# Antibody swaps against an HTH arsR-type protein

The target is an HTH arsR-type domain-containing protein from Apilactobacillus, or possibly one domain of it: MNTFKKGLKTLGRALNDETRINILYYLIQNGDTNVQTLVEHTQKSQTSISHHLRILTDSGLAKIQKQGRNHYYSISDKHVETILQILKDHFSE

The starting antibody Fv, numbered sequentially along each chain: VH: EVQLQQSGAELVRPGASVKLSCTASGFTFGSLQTHWVKQRPEQGLEWIGRIDYTDGDTRYAPKFQDKATITADTSSNTAYLQLSSLTSEDTAVYYCTRPSYDFGAAFAYWGQGTTLTVSS VL: DIQMTQTTSSLSASLGDRVTISCRASQDINDFLNWYQQKPDGTVKLLIYYADNLASGVPSRFSGSGSGTDYSLTISNLEQEDIATYFCQQRDESPYTFGGGTKVEIK

This is the structural model for those sequences.
Amino acid sequence: MNTFKKGLKTLGRALNDETRINILYYLIQNGDTNVQTLVEHTQKSQTSISHHLRILTDSGLAKIQKQGRNHYYSISDKHVETILQILKDHFSE
Amino acid sequence: EVQLQQSGAELVRPGASVKLSCTASGFTFGSLQTHWVKQRPEQGLEWIGRIDYTDGDTRYAPKFQDKATITADTSSNTAYLQLSSLTSEDTAVYYCTRPSYDFGAAFAYWGQGTTLTVSS
Amino acid sequence: DIQMTQTTSSLSASLGDRVTISCRASQDINDFLNWYQQKPDGTVKLLIYYADNLASGVPSRFSGSGSGTDYSLTISNLEQEDIATYFCQQRDESPYTFGGGTKVEIK
């Protein structure tokens, strides 16, 4: 499997969950966000949010900035927003 | 359309505190943070910090950690910047700004700025 | 902290000129680079996001380019209304830092 196809599979895995999609949009819209803010926004458990964030960071779609005990998350690749925006426009017709 | 209206100019003495406000109208879905930016006359822009309206989480640039306190009243869509122990270095124009959900969290909406003058 | 450097603090150009403003980051900022215009009256507008994406309502004579640590803003055909100060900003990591600004004047 070539690098492009591996990347497509990684993106597909990251996007196949409604909570992860909601996290991605929050990060795109607001940037710099910690776990507790995402817990409050999504109304999911901290364990669930931490799990989803790990999937997003392992896939290269989100990144962490550590400041003391706090972990702040943001989008790691600008193309994620572009792809999601194209799909949003298409499916919101 | 989103508009950010800031409070009026302030003239204050050194050592005092001041609280500036920023009220948003026409708020778009998903834009949940207000950021504050400082500009001294004829100088560049400095990011002070931001508040997330979701839970009141704040983050500050290290330079402003002990100078600034950002709060919000989500029911009135208003963010506040409180500056303490004022000195002449705090004389500046202060902007509030909010990211757009469509532009990579770039600061798409800006208030008109509030001039703070610290003078003995 | 990521330092953003605009080595040119002011420039003068004629109407119709191509103007290029440079911005350098102290580390790779992964194209998380924005450009803002501040008019003489203090009004600030977003021009460019993600290094090369034109914000809504911004004239096509504005363009952004660059990657890694080196970025630029180009005005292809300078107009009177483009008299302003232009700031780059990185949004890759907090604290989000701005360049020192480049003032564009008509000579």

All structures and outcomes here reflect how a prediction model sees the interface, not what a lab has measured.

## Heavy CDR3 and the neighboring loops

What happens with heavy G104E? It is predicted to diminish binding sharply, so the starting design remains the reference. Gly104 hydrogen bonds through its backbone to the target's Glu81, and the variant has no reliable pose. In this arrangement, a glutamate may sit too close to another negative charge.

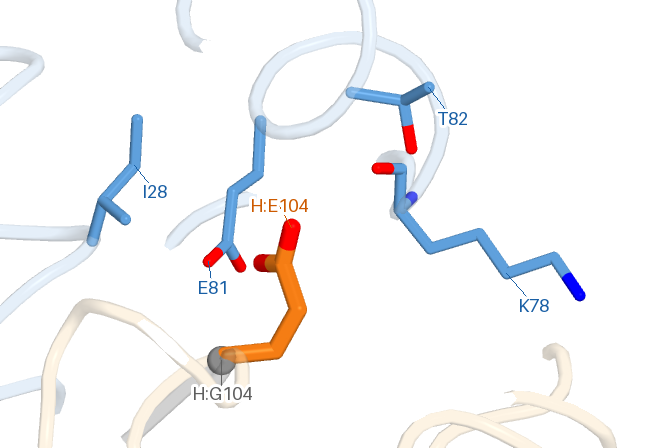
Heavy G104E on the reference pose, with the old residue in gray, the new in orange, and target Ile28, Lys78, Glu81 and Thr82 in blue. These views use one predicted model apiece and draw its polar contacts as dashes; a bond that most other predictions lack is treated as absent in the text.

How does heavy S31D + R59V fare? This variant is expected to be a much weaker binder, and it cannot be placed with confidence. Ser31 only grazes target Asn30, but Arg59 forms a salt bridge with Asp32, hydrogen bonds to Gln65 and Gln67, and rests against Tyr72. Valine lacks that reach and charge, making it the likelier cause, though neither swap is tested alone.

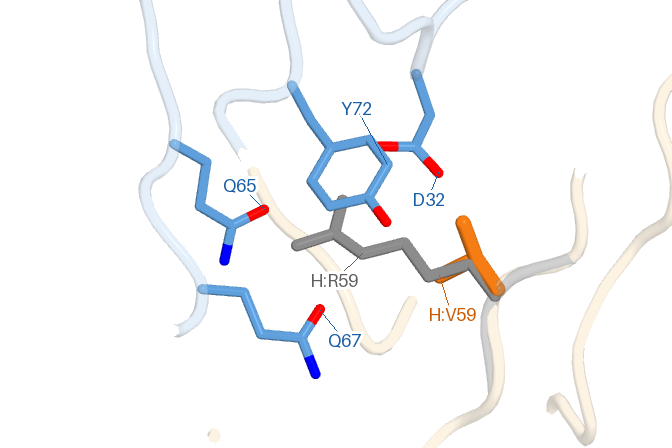
Heavy R59V on the reference pose, near target Asp32, Gln65, Gln67 and Tyr72.

And heavy A105D + light S94K? The pair is computed to be strongly unfavorable, again without a dependable pose. Both original residues bond through their backbones, Ala105 to target Ile28 and Ser94 to Gln65. Such close approaches may leave little room for larger, charged side chains.

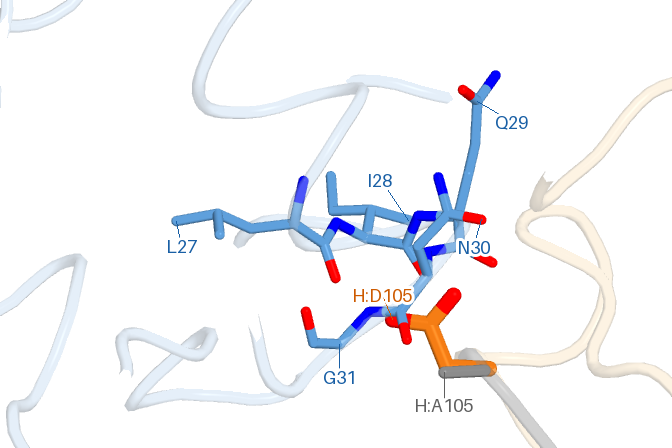
Heavy A105D on the reference pose, beside target Leu27 through Gly31.

What does heavy A106R do? It is predicted to boost binding and becomes the reference. Alanine makes no lasting contact, whereas arginine lies against target Asn30 and hydrogen bonds to its backbone. Nearby, heavy Ser100 and Tyr101 gain backbone bonds to Gln29 and Lys88, while Gly104 lets go of Glu81. The long side chain seems to bridge a gap that alanine leaves open.

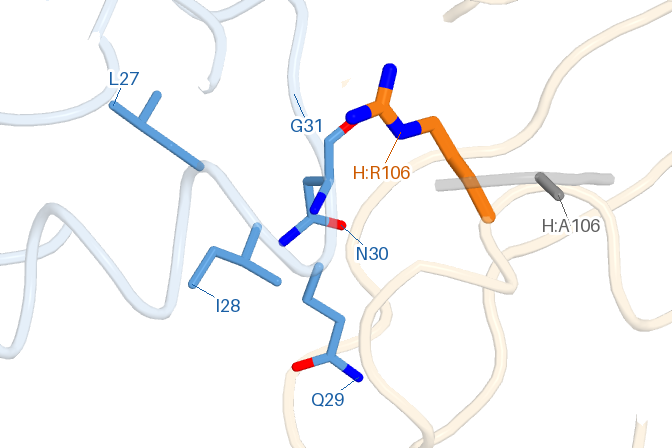
Heavy A106R beside target Leu27 through Gly31.

## Heavy CDR2 and the light chain

Where does heavy T54K + light R91S lead? To a far weaker expected binder, whose pose is uncertain. Thr54 hydrogen bonds to target Tyr26 and nestles against Thr37, Glu40 and His41, a site that may be too snug for lysine. Removing Arg91 also removes a salt bridge with Glu81, so either swap could be responsible.

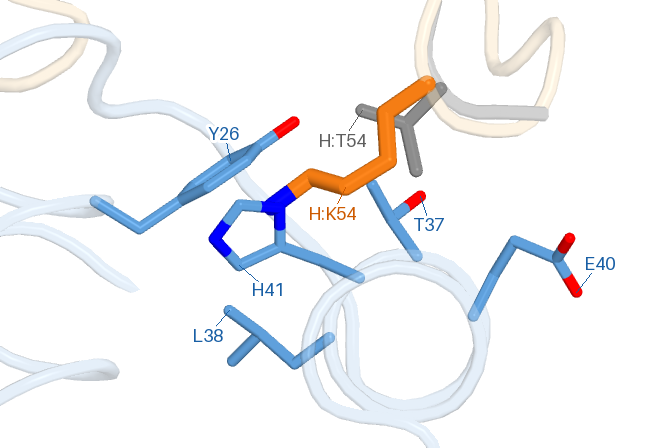
Heavy T54K on the reference pose, among target Tyr26, Thr37, Glu40 and His41.

What about heavy T58S? Predicted binding is essentially unchanged, and the reference keeps threonine. Both side chains merely brush target Tyr72, so the missing methyl group probably has little work to do.

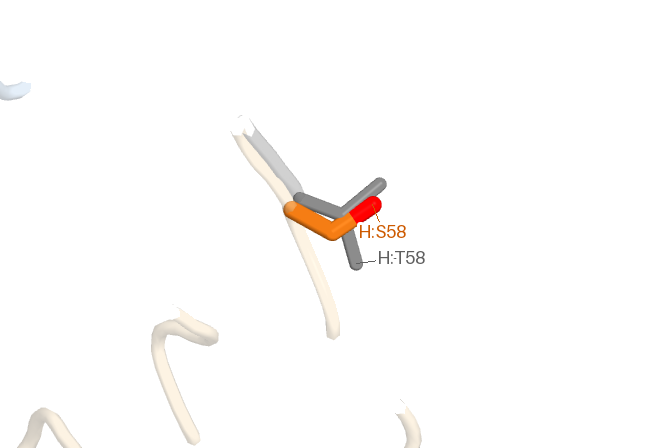
Heavy T58S, with no target residue close enough to draw.

What comes of heavy D52L + light Y50K? Together they are predicted to diminish binding greatly. Leucine touches target Asn34 but cannot keep the aspartate's hydrogen bond to Tyr26. Light Tyr50 lies against Lys78 and Glu81 and hydrogen bonds to both, whereas lysine offers only a bond to Thr82. Backbone bonds from heavy CDR1 to Asn30 also disappear, suggesting a disturbance beyond the swapped sites.

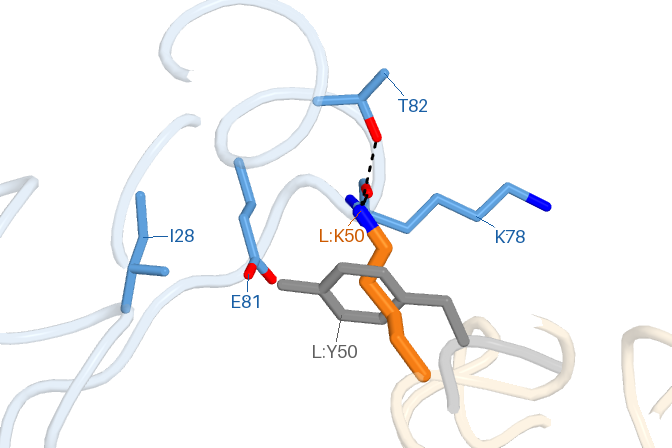
Light Y50K near target Ile28, Lys78, Glu81 and Thr82.

How about heavy D52Y + light F32I? The combination is computed to be highly unfavorable, and no convincing pose emerges. Tyrosine may be too bulky for the spot where Asp52 meets target Tyr26. Isoleucine, meanwhile, lacks the flat ring that Phe32 lays over Ser76, Asp77 and Lys78. The two effects cannot be separated.

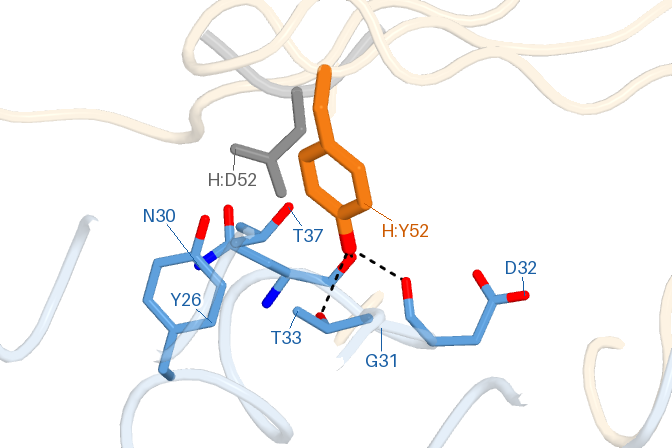
Heavy D52Y on the reference pose, near target Tyr26, Asn30, Asp32 and Thr37.

What is the effect of heavy D55N + R106A? Expect a much weaker binder, according to the model. Asn55 keeps a hydrogen bond to target Thr37 but loses the one to its backbone. Returning to Ala106 gives up the Asn30 contacts, along with the neighboring bonds that arrived with arginine. That reversal likely explains part of the drop, and the asparagine may add to it.

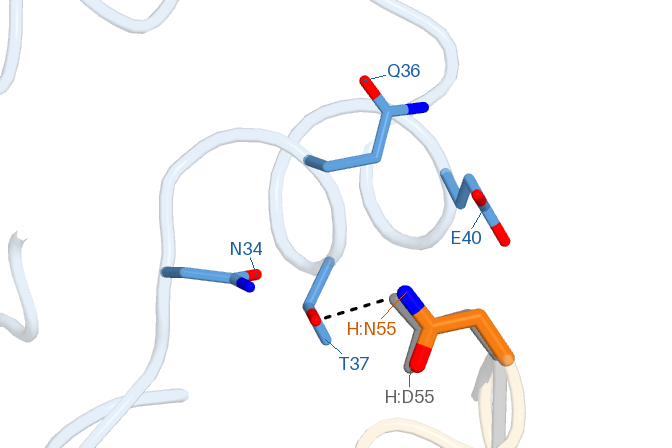
Heavy D55N beside target Asn34, Gln36, Thr37 and Glu40.

What follows from heavy D52E + light E93Y? This variant is expected to be a stronger binder and takes over as the reference. Glu52 preserves the acid and its bond to target Tyr26, and with its extra length also presses against Thr37. Tyr93 covers Lys63 and Gln65, where glutamate only skimmed Gln65. Heavy Tyr101 also settles against Ile28, Gln29 and Glu81, although backbone bonds from Gly30 and Ser100 are lost. Both swaps add contact, so neither can claim the gain alone.

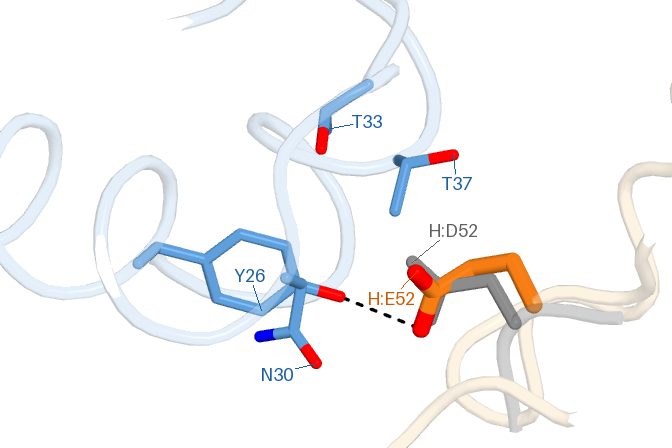
Heavy D52E near target Tyr26, Asn30, Thr33 and Thr37.

## Light CDR3 and heavy CDR1

How does light S94P turn out? It is computed to be very unfavorable. Ser94's backbone hydrogen bond to target Gln65 gives way to proline resting on Asp32. Proline has no backbone NH and restricts the loop's shape, either of which could explain the lost bond. Heavy Asp55 and Asp57 also lose bonds to Thr37's backbone and to Asn34.

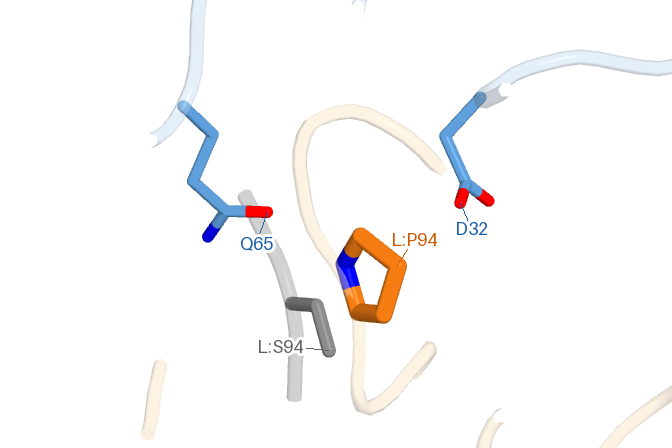
Light S94P with target Asp32 and Gln65.

And heavy L32Q + R106A? Predicted binding is greatly diminished, with no trustworthy pose. Leu32 leans on target Tyr26 and bonds through its backbone to Asn30. In the current reference, Arg106 hydrogen bonds to Ile28's backbone and forms a salt bridge with Glu81. Alanine can do neither, which makes it a plausible cause, while glutamine's share is unknown.

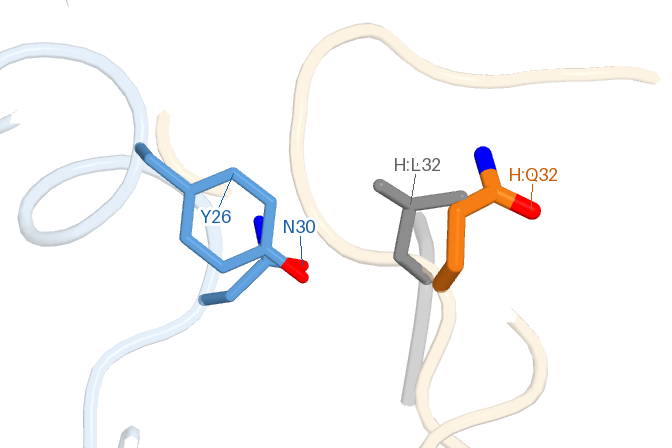
Heavy L32Q on the reference pose, next to target Tyr26 and Asn30.

What do we get from light A55S + D92N? The pair is predicted to boost binding, and both swaps enter the reference. Position 55 has no persistent target contact with either residue. Asn92 replaces a salt bridge and backbone bond to target Lys63 with a neutral side-chain hydrogen bond, and light Asn30 gains a bond to Ser76's backbone. That new bond may help, but the contacts do not fully explain the gain.

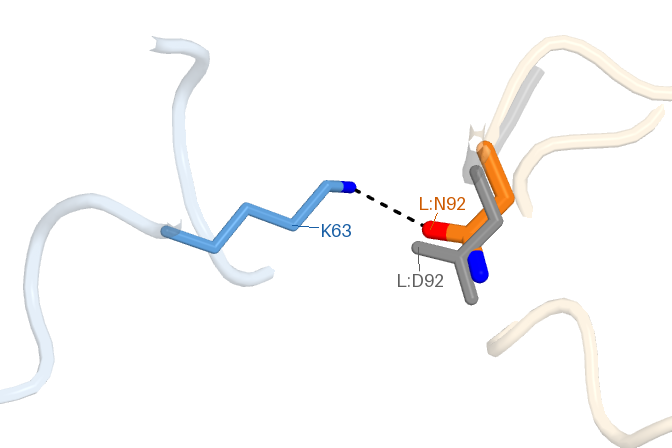
Light D92N beside target Lys63.

What happens with heavy L32R + G104E? The computed effect is about neutral, so the reference stands. Arg32 reproduces leucine's contacts with target Tyr26 and Asn30, presumably using its aliphatic stem. Glu104 only grazes Gln85, where glycine made a backbone bond. Unlike in the first variant, glutamate is tolerated here, perhaps because this position has already traded Glu81 for Gln85 as its partner, or because Arg32 compensates.

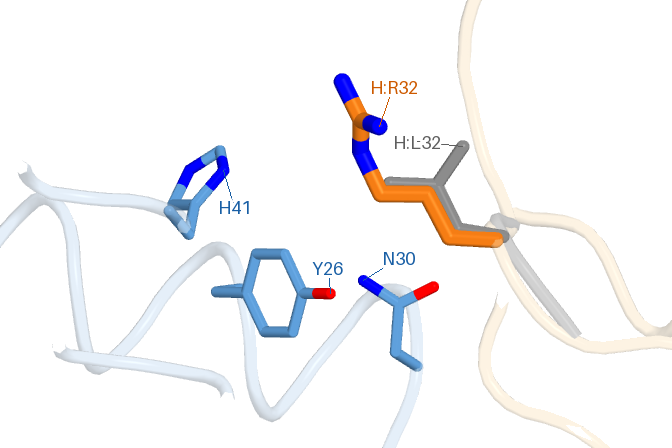
Heavy L32R near target Tyr26, Asn30 and His41.

How does light N92D + Y93R fare? It is expected to be a far weaker binder. Asp92 restores the salt bridge with target Lys63, but light Asn30 loses its bond to Ser76. Arg93 scarcely reaches Gln65 and abandons the tyrosine's packing on Lys63, whose positive charge may repel it. A recovered salt bridge evidently does not guarantee a better prediction.

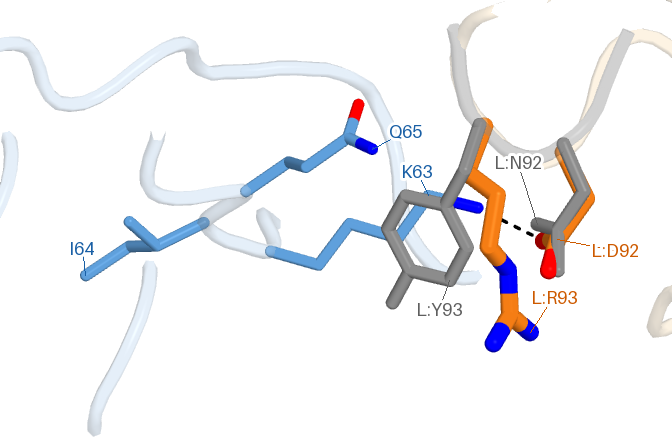
Light N92D + Y93R beside target Lys63, Ile64 and Gln65.

## The target's Asp32 loop and heavy CDR3

What about heavy R50K + light Y96L? These swaps are computed to be strongly unfavorable, and the antibody adopts a different pose. Both original residues hold target Asp32: Arg50 through a salt bridge and a bond to its backbone, Tyr96 through packing and a hydrogen bond. Lysine bonds to Asn30 instead, and leucine makes no stable contact. Keeping the positive charge does not preserve the grip in this pairing.

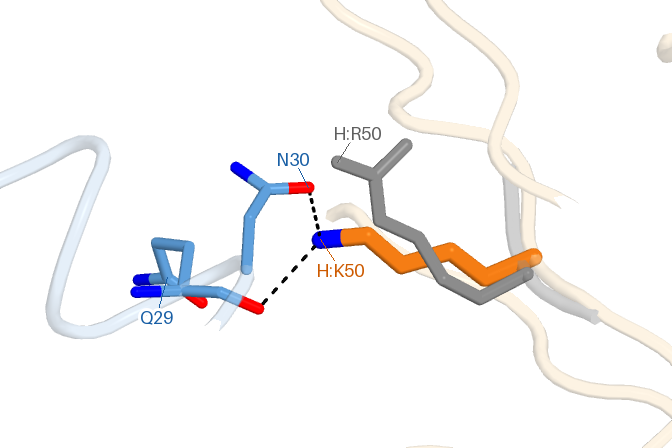
Heavy R50K near target Gln29 and Asn30, with the old binder laid onto the new pose.

What does heavy S100E do? It is predicted to diminish binding severely, leaving the pose unresolved. Ser100 has no consistent target contact in the reference, so the contacts offer no explanation. A larger, charged residue might disturb the shape of heavy CDR3.

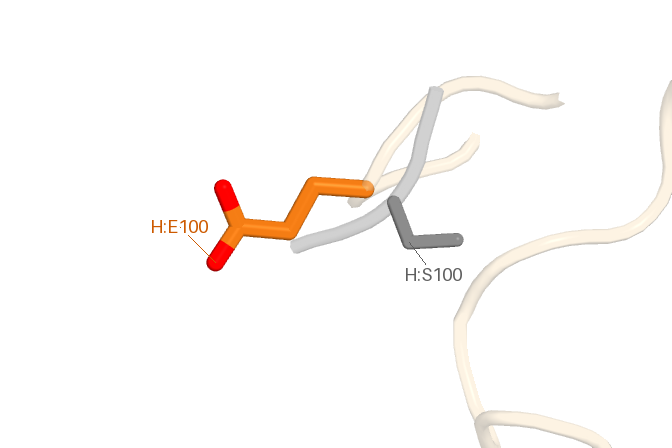
Heavy S100E on the reference pose, with no target residue close enough to draw.

## What this target wants

The best design carries heavy D52E + A106R and light A55S + D92N + E93Y. Its modelled interface is confident, and it is expected to be a much stronger binder than the start.

Its sequence: VH: EVQLQQSGAELVRPGASVKLSCTASGFTFGSLQTHWVKQRPEQGLEWIGRIEYTDGDTRYAPKFQDKATITADTSSNTAYLQLSSLTSEDTAVYYCTRPSYDFGARFAYWGQGTTLTVSS VL: DIQMTQTTSSLSASLGDRVTISCRASQDINDFLNWYQQKPDGTVKLLIYYADNLSSGVPSRFSGSGSGTDYSLTISNLEQEDIATYFCQQRNYSPYTFGGGTKVEIK

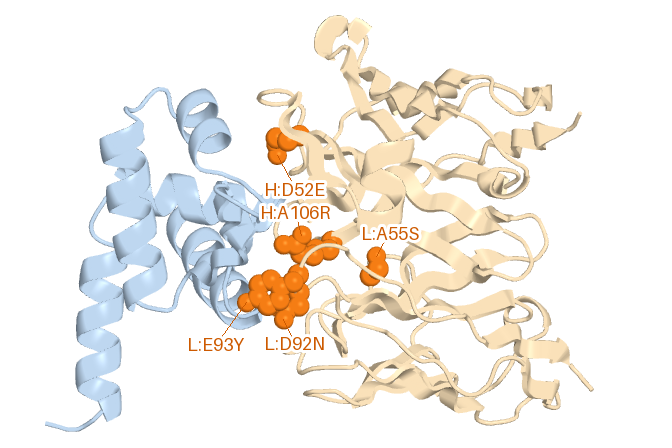
The final complex, with the target in pale blue, the binder in pale orange and the changed side chains as orange spheres.

The predictions favor surrounding target Asp32 with heavy Arg50, heavy Arg59 and light Tyr96. Around Tyr26 and Thr37, they favor acids at heavy 52 and 55, with a compact threonine at 54. Heavy 32 covers Tyr26 and Asn30 with leucine, though arginine appears tolerable. The clearest single gain is arginine at heavy 106, which ends up reaching Ile28's backbone and Glu81.

On the light chain, the predictions favor aromatic rings: Phe32 over Ile75 through Asp77, Tyr50 against Lys78 and Glu81, and Tyr93 over Lys63 and Gln65. Neutral Asn92 meets Lys63, while Asp31 and Asp52 pair with Lys78. Many of these preferences come from paired swaps or untouched positions, so their individual weights are uncertain.

The predictions argue against proline at light 94, glutamate at heavy 100, and trading away the arginines or aromatic rings above. Acids at heavy 104 and 105 call for caution, although the result at 104 depends on the surrounding design.